Side-chain swaps in a minibinder for a Moraxella KWG protein

The target is a Moraxella protein annotated as KWG Leptospira, and the sequence used here may be a single domain of it.

Target sequence: MKIRISLNGEWRQLKKDGKYGVINKTGKVLIPFEYDSYLFPIAKGIFMIEVNGKYGAISDDGRVLIPIQYDFISEFYHDVAKVELNGETFYIDKQGNRLP

The site is made of beta strands and their connecting loops, with a mix of aromatic, aliphatic and charged side chains. The binder is an 84-residue miniprotein.

Starting binder sequence: QEEVRPRSFPVRIKLKSGEVVEAELVIAEKEIPEDGLLSAYLRLPSGRKLPQRAKVDKSEKSPSAIVAKVVEQIKARYPEVLAQ

Predicted structure:
Amino acid sequence: MKIRISLNGEWRQLKKDGKYGVINKTGKVLIPFEYDSYLFPIAKGIFMIEVNGKYGAISDDGRVLIPIQYDFISEFYHDVAKVELNGETFYIDKQGNRLP
Amino acid sequence: QEEVRPRSFPVRIKLKSGEVVEAELVIAEKEIPEDGLLSAYLRLPSGRKLPQRAKVDKSEKSPSAIVAKVVEQIKARYPEVLAQ
């Protein structure tokens, strides 16, 4: 008998036709297979998304929380993420608001 | 349909504070893609993750060389967290 236990037991990441997506443990699609690179978990229930070298963030309910527009986005650490846009580095909150 | 199972590599990393910690480098891809871009993150003992899209030579076969190149790029991106 095989027991499947992983750090990602609530979801699994798959690659389908060159696109990345996420399913839950029952096989239901949480994040559609539309993204170009691995969907890093960057906060609880939030994944990094990338299309054509631009970055944003998506909820595990499939809703885009941070529009795909940045040249890079980090994880949210203490609710703050570091982003890059056109050579500028700055910080945003989980709602996409630029912080001082 | 292919399950993505990232690989982990233990690394020792010096923080900006000067403290050396045992971290984990996670790389999503099994093989270097045609464009040479790897999806990686460095996980610190605190649980903090430092993601990076790291460029490597697509012909590189040495795991230690790949890890070194990815770590180099992570250090360059997160100078406020990691010592150079």

All structures and changes in binding described here come from computation, not from measurement. Each variant is made from, and compared with, the working design, meaning the best one up to that point.

1. Can K49I together with Q52F, both in the binder's fourth strand, be regarded as beneficial for engaging the target? Result: No, the pair is predicted to be detrimental. Binder K49 forms a salt bridge with target E75 and hydrogen-bonds to it through the backbone. Isoleucine keeps the backbone bond but has no charge for the bridge. Position 52 only grazes target F72 as either residue. The lost bridge is a plausible cause, though the two swaps cannot be separated. The starting sequence remains the working design.

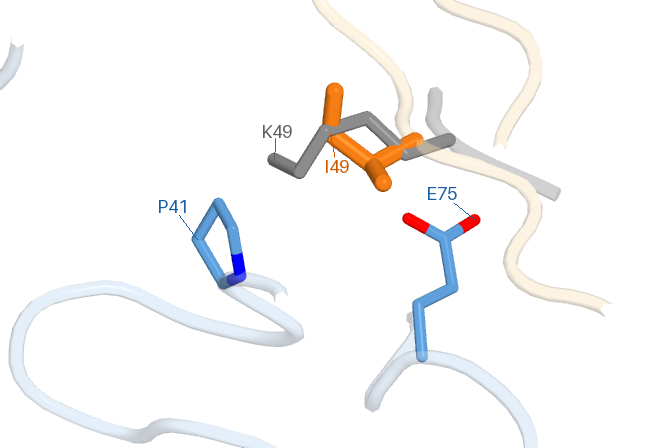
K49I near target P41 and E75, with the old side chain in gray, the new one in orange and target residues in blue. The close-ups each come from a single predicted structure, whose polar contacts are dashed; a bond that most other predictions lack is treated as absent in the text.

2. Does the variant with Q1Y at the binder's N-terminus and P6L in its first strand enhance binding? Result: Yes, it is predicted to enhance binding. Binder Q1 rests against target L14, while the larger tyrosine reaches K16 as well. Position 6 lies against target Y38 before and after. An aromatic ring offers a broad surface to leucine and to the hydrocarbon stem of lysine, and leucine supplies a backbone NH that proline lacks. Either could help, and both swaps enter the working design.

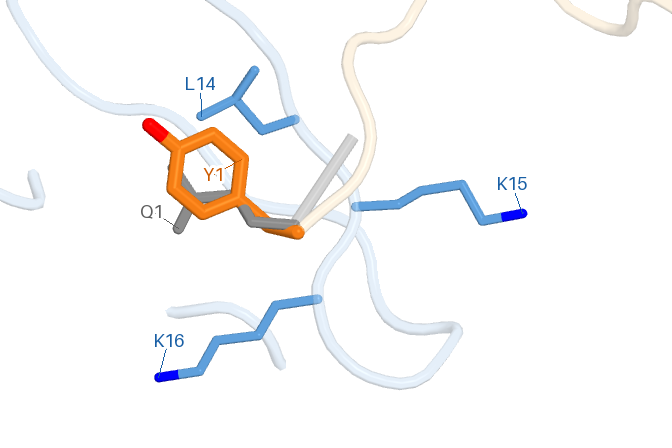
Q1Y beside target L14, K15 and K16.

3. Does binding rise after V4N, in the binder's first strand? Result: No, the prediction is that it falls. Valine nestles among target Q13, L14, K15, Y20 and Y38, but asparagine retains only Y20. Binder R53 also loses a hydrogen bond to target Y55. A polar amide probably suits this partly hydrophobic spot less well than a branched, strand-favoring valine. V4 stays.

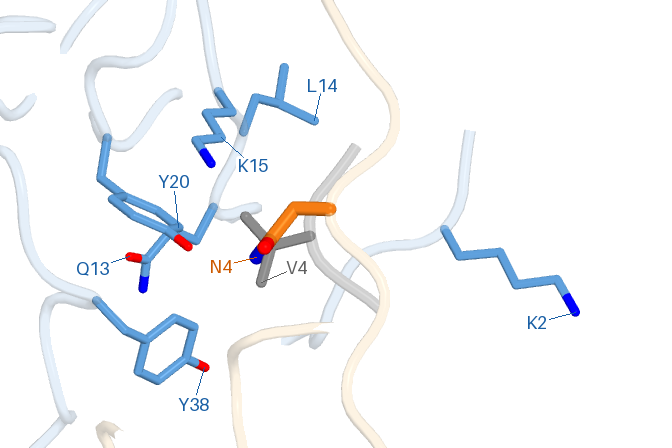
V4N among target Q13, L14, K15, Y20 and Y38.

4. What's the verdict on Y41F, in the binder's third strand? Result: Neutral, with predicted binding about the same. Both rings lie against target F40, which suggests that the ring supplies the contact and the hydroxyl adds little. The working design keeps Y41.

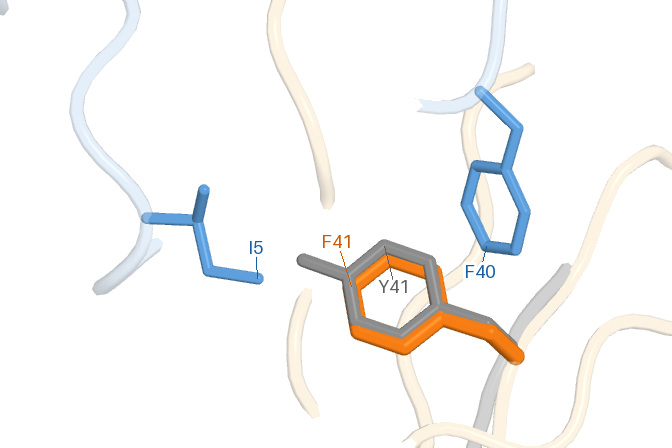
Y41F with target I5 and F40.

5. How would E80M, in the loop after the binder's helix, change the interaction? Result: It would be expected to weaken it. Binder E80 forms a salt bridge with target K82. Methionine still touches that lysine but cannot pair with its charge, the likely reason for the loss. Binder R43 also comes near the like-charged target R4. E80 is retained.

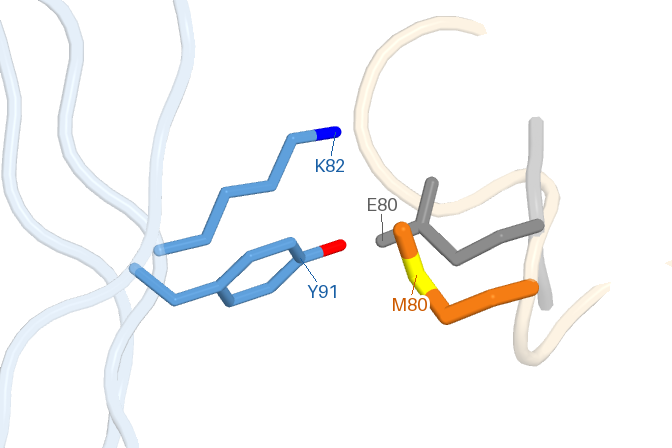
E80M near target K82 and Y91.

6. Can R48L, in the binder's fourth strand, be regarded as beneficial? Result: No, it is predicted to be about inconsequential. Arginine forms a salt bridge with target E75 and leans against Y77, whereas leucine makes uncharged contact with both. Either this bridge is worth little or the new packing offsets it. Binder R43 again approaches target R4, so that approach need not be costly. R48 stays.

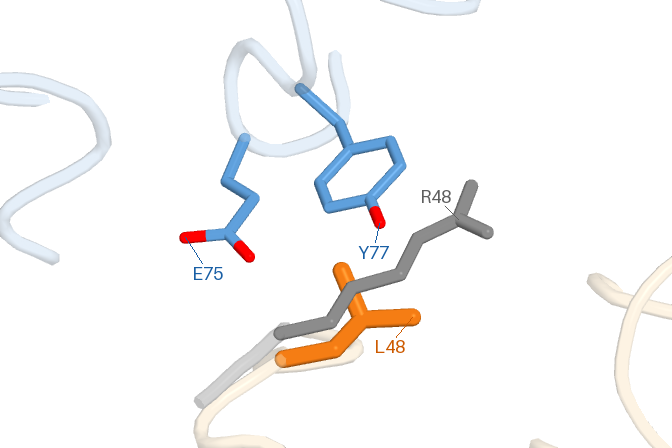
R48L beside target E75 and Y77.

7. Does the K49V variant enhance binding to the target? Result: No, it reduces predicted binding. Valine preserves this fourth-strand position's backbone hydrogen bond to target E75 and adds contact with target I5. Elsewhere, binder P51 loses target S74, and binder R53 trades its hydrogen bond to target Y55 for contact with S37. The lysine's salt bridge is absent from this comparison even before the swap, so it seems intermittent. Still, a long, positive side chain may suit the neighborhood of E75 better than a short hydrophobic one. K49 is kept.

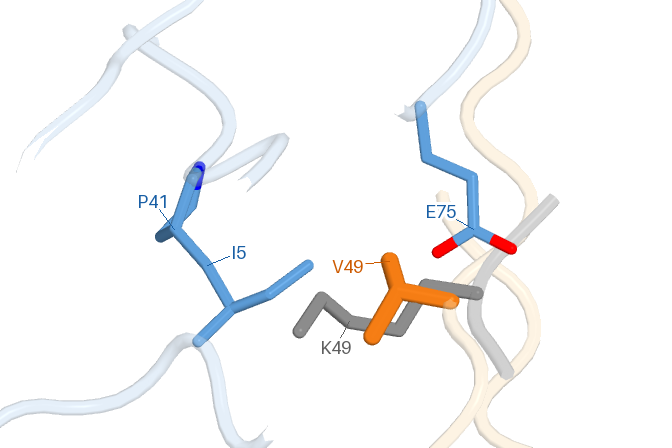
K49V with target I5, P41 and E75.

8. Does binding rise after R5E, in the binder's first strand? Result: Yes, it is predicted to rise. The arginine has no consistent partner on the target. Glutamate settles against target I3, and binder E3 gains contact with target I5, although binder R53 loses its hydrogen bond to target Y55. With K2, R4 and R12, this part of the target is positively charged, so reversing the binder's charge may help even without a new salt bridge. R5E joins the working design.

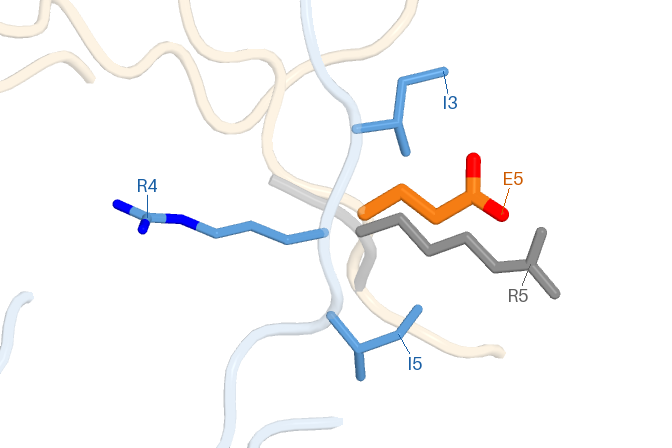
R5E alongside target I3, R4 and I5.

9. What's the verdict on K49P, in the binder's fourth strand? Result: Unfavorable, with much weaker predicted binding. Proline still touches target E75, but the lysine's salt bridge and backbone hydrogen bond both vanish, and a new bridge from binder R48 to E75 does not make up the loss. Farther away, binder E3 and V4 lose target I5 and S6, respectively. Proline has no backbone NH and fits poorly in strands, so it probably disturbs the main chain as well as removing the charge. It is discarded.

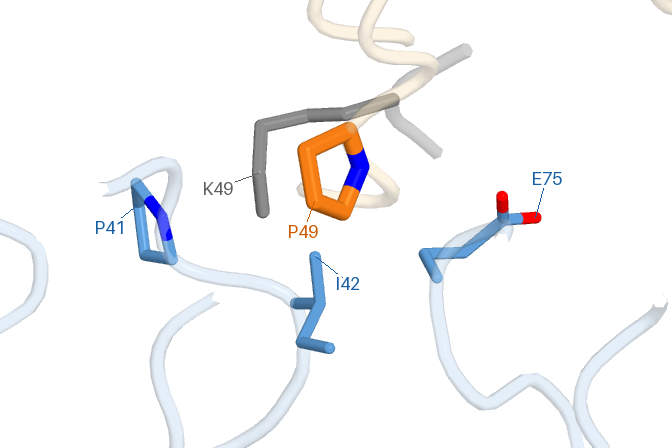
K49P near target P41, I42 and E75.

10. How would Y1Q, restoring the binder's original first residue, change the interaction? Result: It would be expected to weaken it greatly. Tyrosine now touches target L14, K16 and F33, and glutamine fails to reach F33. The binder's first strand also shifts its pairing: V4 bonds to the backbone of target Q13 instead of S6, and L6 loses its backbone bond to target R4. This single swap shows that Y1 matters in its own right, perhaps by holding the strand in place. Y1 stays.

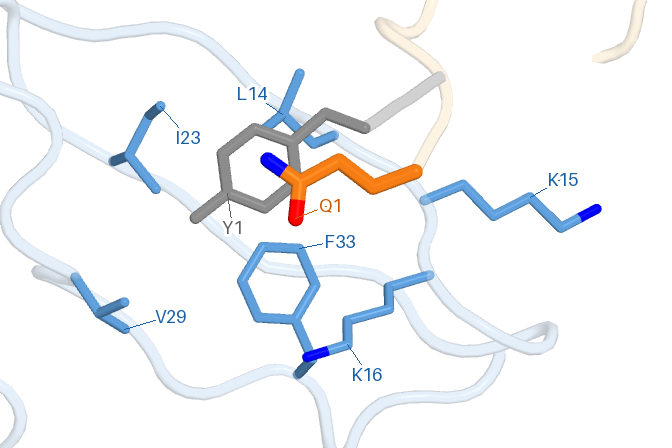
Y1Q with target L14, K16 and F33 among the surrounding residues.

11. Can R77T, in the binder's helix, be regarded as beneficial? Result: No, it is predicted to be detrimental. Threonine keeps the contact with target F72 and the backbone hydrogen bond to K82, but not the arginine's salt bridge with E84. The bridges from binder K49 to target E75 and from binder R53 to target E50 also disappear. Reaching E84 probably takes a long, positive side chain. R77 is retained.

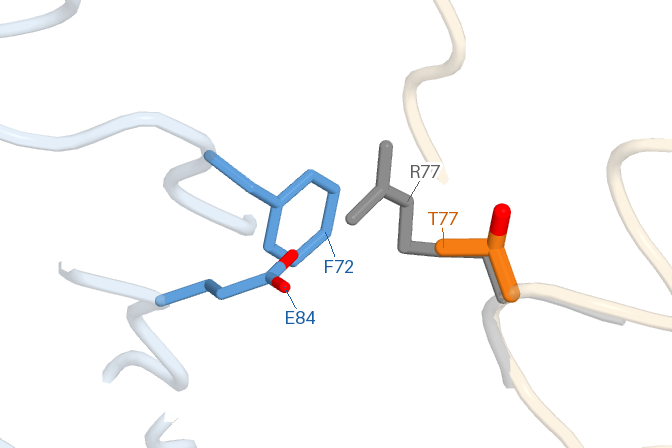
R77T beside target F72 and E84.

12. Does the P51I variant, altered in the binder's fourth strand, enhance binding? Result: Yes, it enhances predicted binding. Both residues sit against target F40 and M48, and isoleucine touches E75 in place of S74. Binder K49 gains a hydrogen bond to the backbone of target P41 and packs against E75, while binder R53 gives up polar links to target S37 and E50. A branched hydrocarbon plausibly fits both this hydrophobic patch and the strand better than proline. P51I is carried forward.

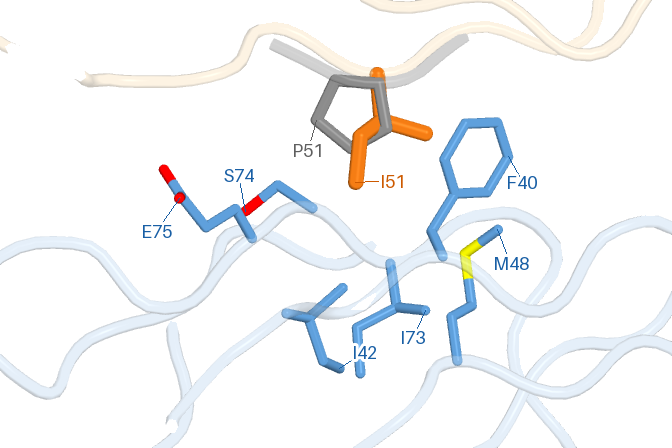
P51I with target F40, M48, S74 and E75.

13. Does binding rise after Y1H, at the binder's N-terminus, combined with K49E in its fourth strand? Result: No, it is predicted to fall. Histidine keeps the tyrosine's contacts with target L14, K16 and F33. Glutamate loses the lysine's hydrogen bonds to target P41 and E75 and hardly meets E75 at all. Binder E3 and V4 also let go of target I5 and S6. Repulsion between the two glutamates is a reasonable suspect, but histidine may share the blame. Neither swap is adopted.

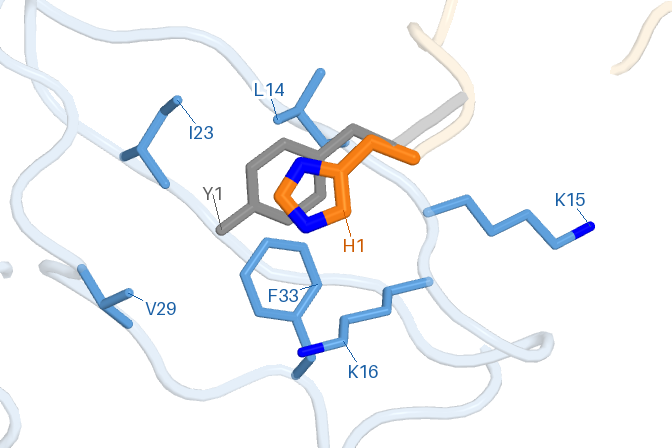
Y1H near target L14, K16 and F33.

14. What's the verdict on E2K, in the binder's first strand? Result: Neutral, as modelled binding is essentially unchanged. Either residue pairs with target K15 backbone to backbone, which probably explains why a reversed charge is tolerated. Binder R53 regains a hydrogen bond to target S37 without evident benefit. The working design keeps E2.

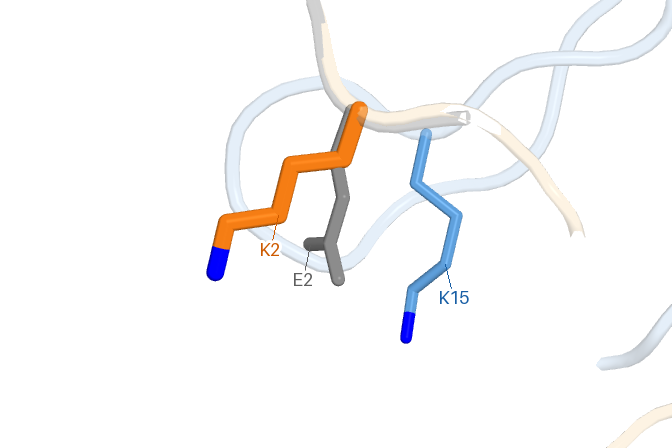
E2K opposite target K15.

15. How would R53G, in the binder's fourth strand, change the interaction? Result: The prediction is that it would weaken it sharply. Arginine lies against target Y55, which glycine scarcely reaches. Binder E3 and V4 again lose target I5 and S6. Since the arginine's polar links have been lost in improved variants, its bulk may matter more than those bonds, and glycine may also loosen the strand. R53 stays.

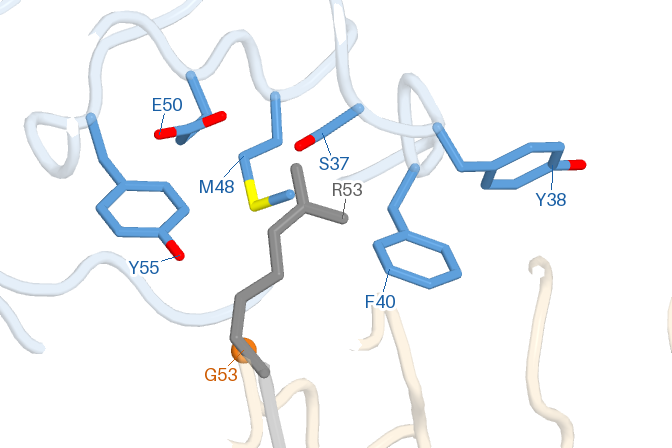
R53G with target S37, E50 and Y55 among its neighbors.

16. Can Y1Q be regarded as beneficial now that the binder carries I51? Result: No, it is predicted to be detrimental, though less severely than before. Of the tyrosine's target partners L14, K16 and F33, glutamine keeps only L14. Binder V4 again switches its backbone pairing from target S6 to Q13, supporting the idea that the ring helps position the strand. Y1 is kept.

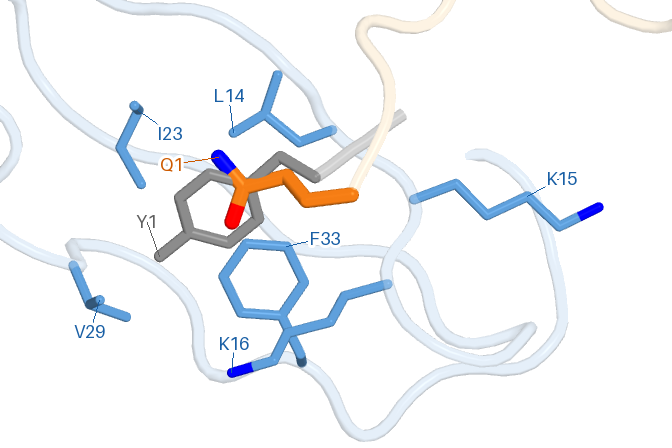
Y1Q beside target L14, K16 and F33.

17. Does the variant with Y1F at the binder's N-terminus and S8D in its first strand enhance binding? Result: No, predicted binding is about unaltered. Phenylalanine preserves the contacts with target L14, K16 and F33, suggesting that the hydroxyl is dispensable. Aspartate keeps the serine's backbone bond to target K2 and forms a salt bridge with target R4. However, binder E24 loses its own bridge to R4, so one acid may simply replace another. Offsetting effects of the two swaps cannot be excluded, and neither is adopted.

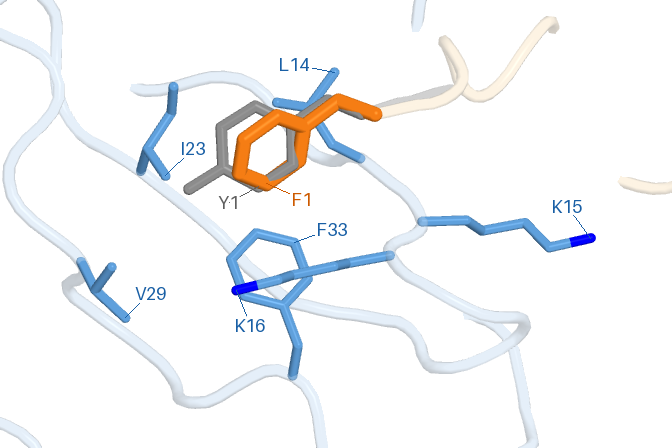
Y1F near target L14, K16 and F33.

The best design overall is the one from variant 12, carrying Q1Y, R5E, P6L and P51I. It is predicted to bind far better than the starting sequence, and its interface is modelled with confidence.

Final binder sequence: YEEVELRSFPVRIKLKSGEVVEAELVIAEKEIPEDGLLSAYLRLPSGRKLIQRAKVDKSEKSPSAIVAKVVEQIKARYPEVLAQ

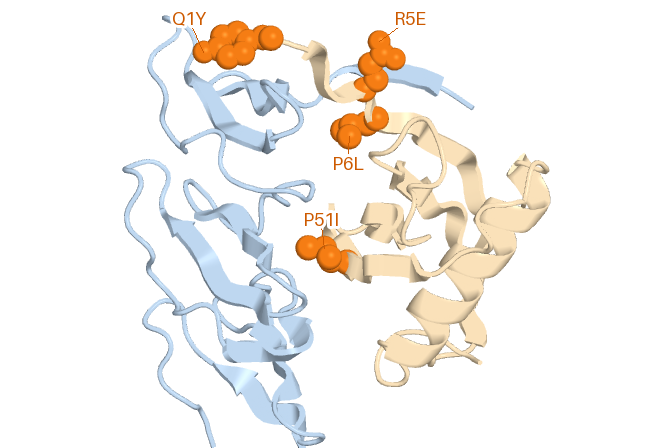
The whole final complex, with the target in pale blue, the binder in pale orange and side chains that differ from the start as orange spheres.

For this target, the predictions favor a binder whose first strand pairs with the backbone of target K2, R4, S6 and K15. They favor an aromatic ring at binder position 1 against target L14, K16 and F33, valine at 4 near target Y20 and Y38, and glutamate over arginine at 5. Leucine at 6 also meets target Y38, but its own contribution is never isolated.

Elsewhere they favor isoleucine at binder position 51 against target F40 and M48, and R53 against target Y55. Complementary charges are preferred at binder K49, R77 and E80, facing target E75, E84 and K82, respectively. Binder positions 2, 41 and 48 tolerate the swaps tried. The choices to avoid, according to the predictions, are glutamine at 1, asparagine at 4, uncharged replacements at 49, 77 or 80, probably an acid at 49, and especially proline at 49 or glycine at 53.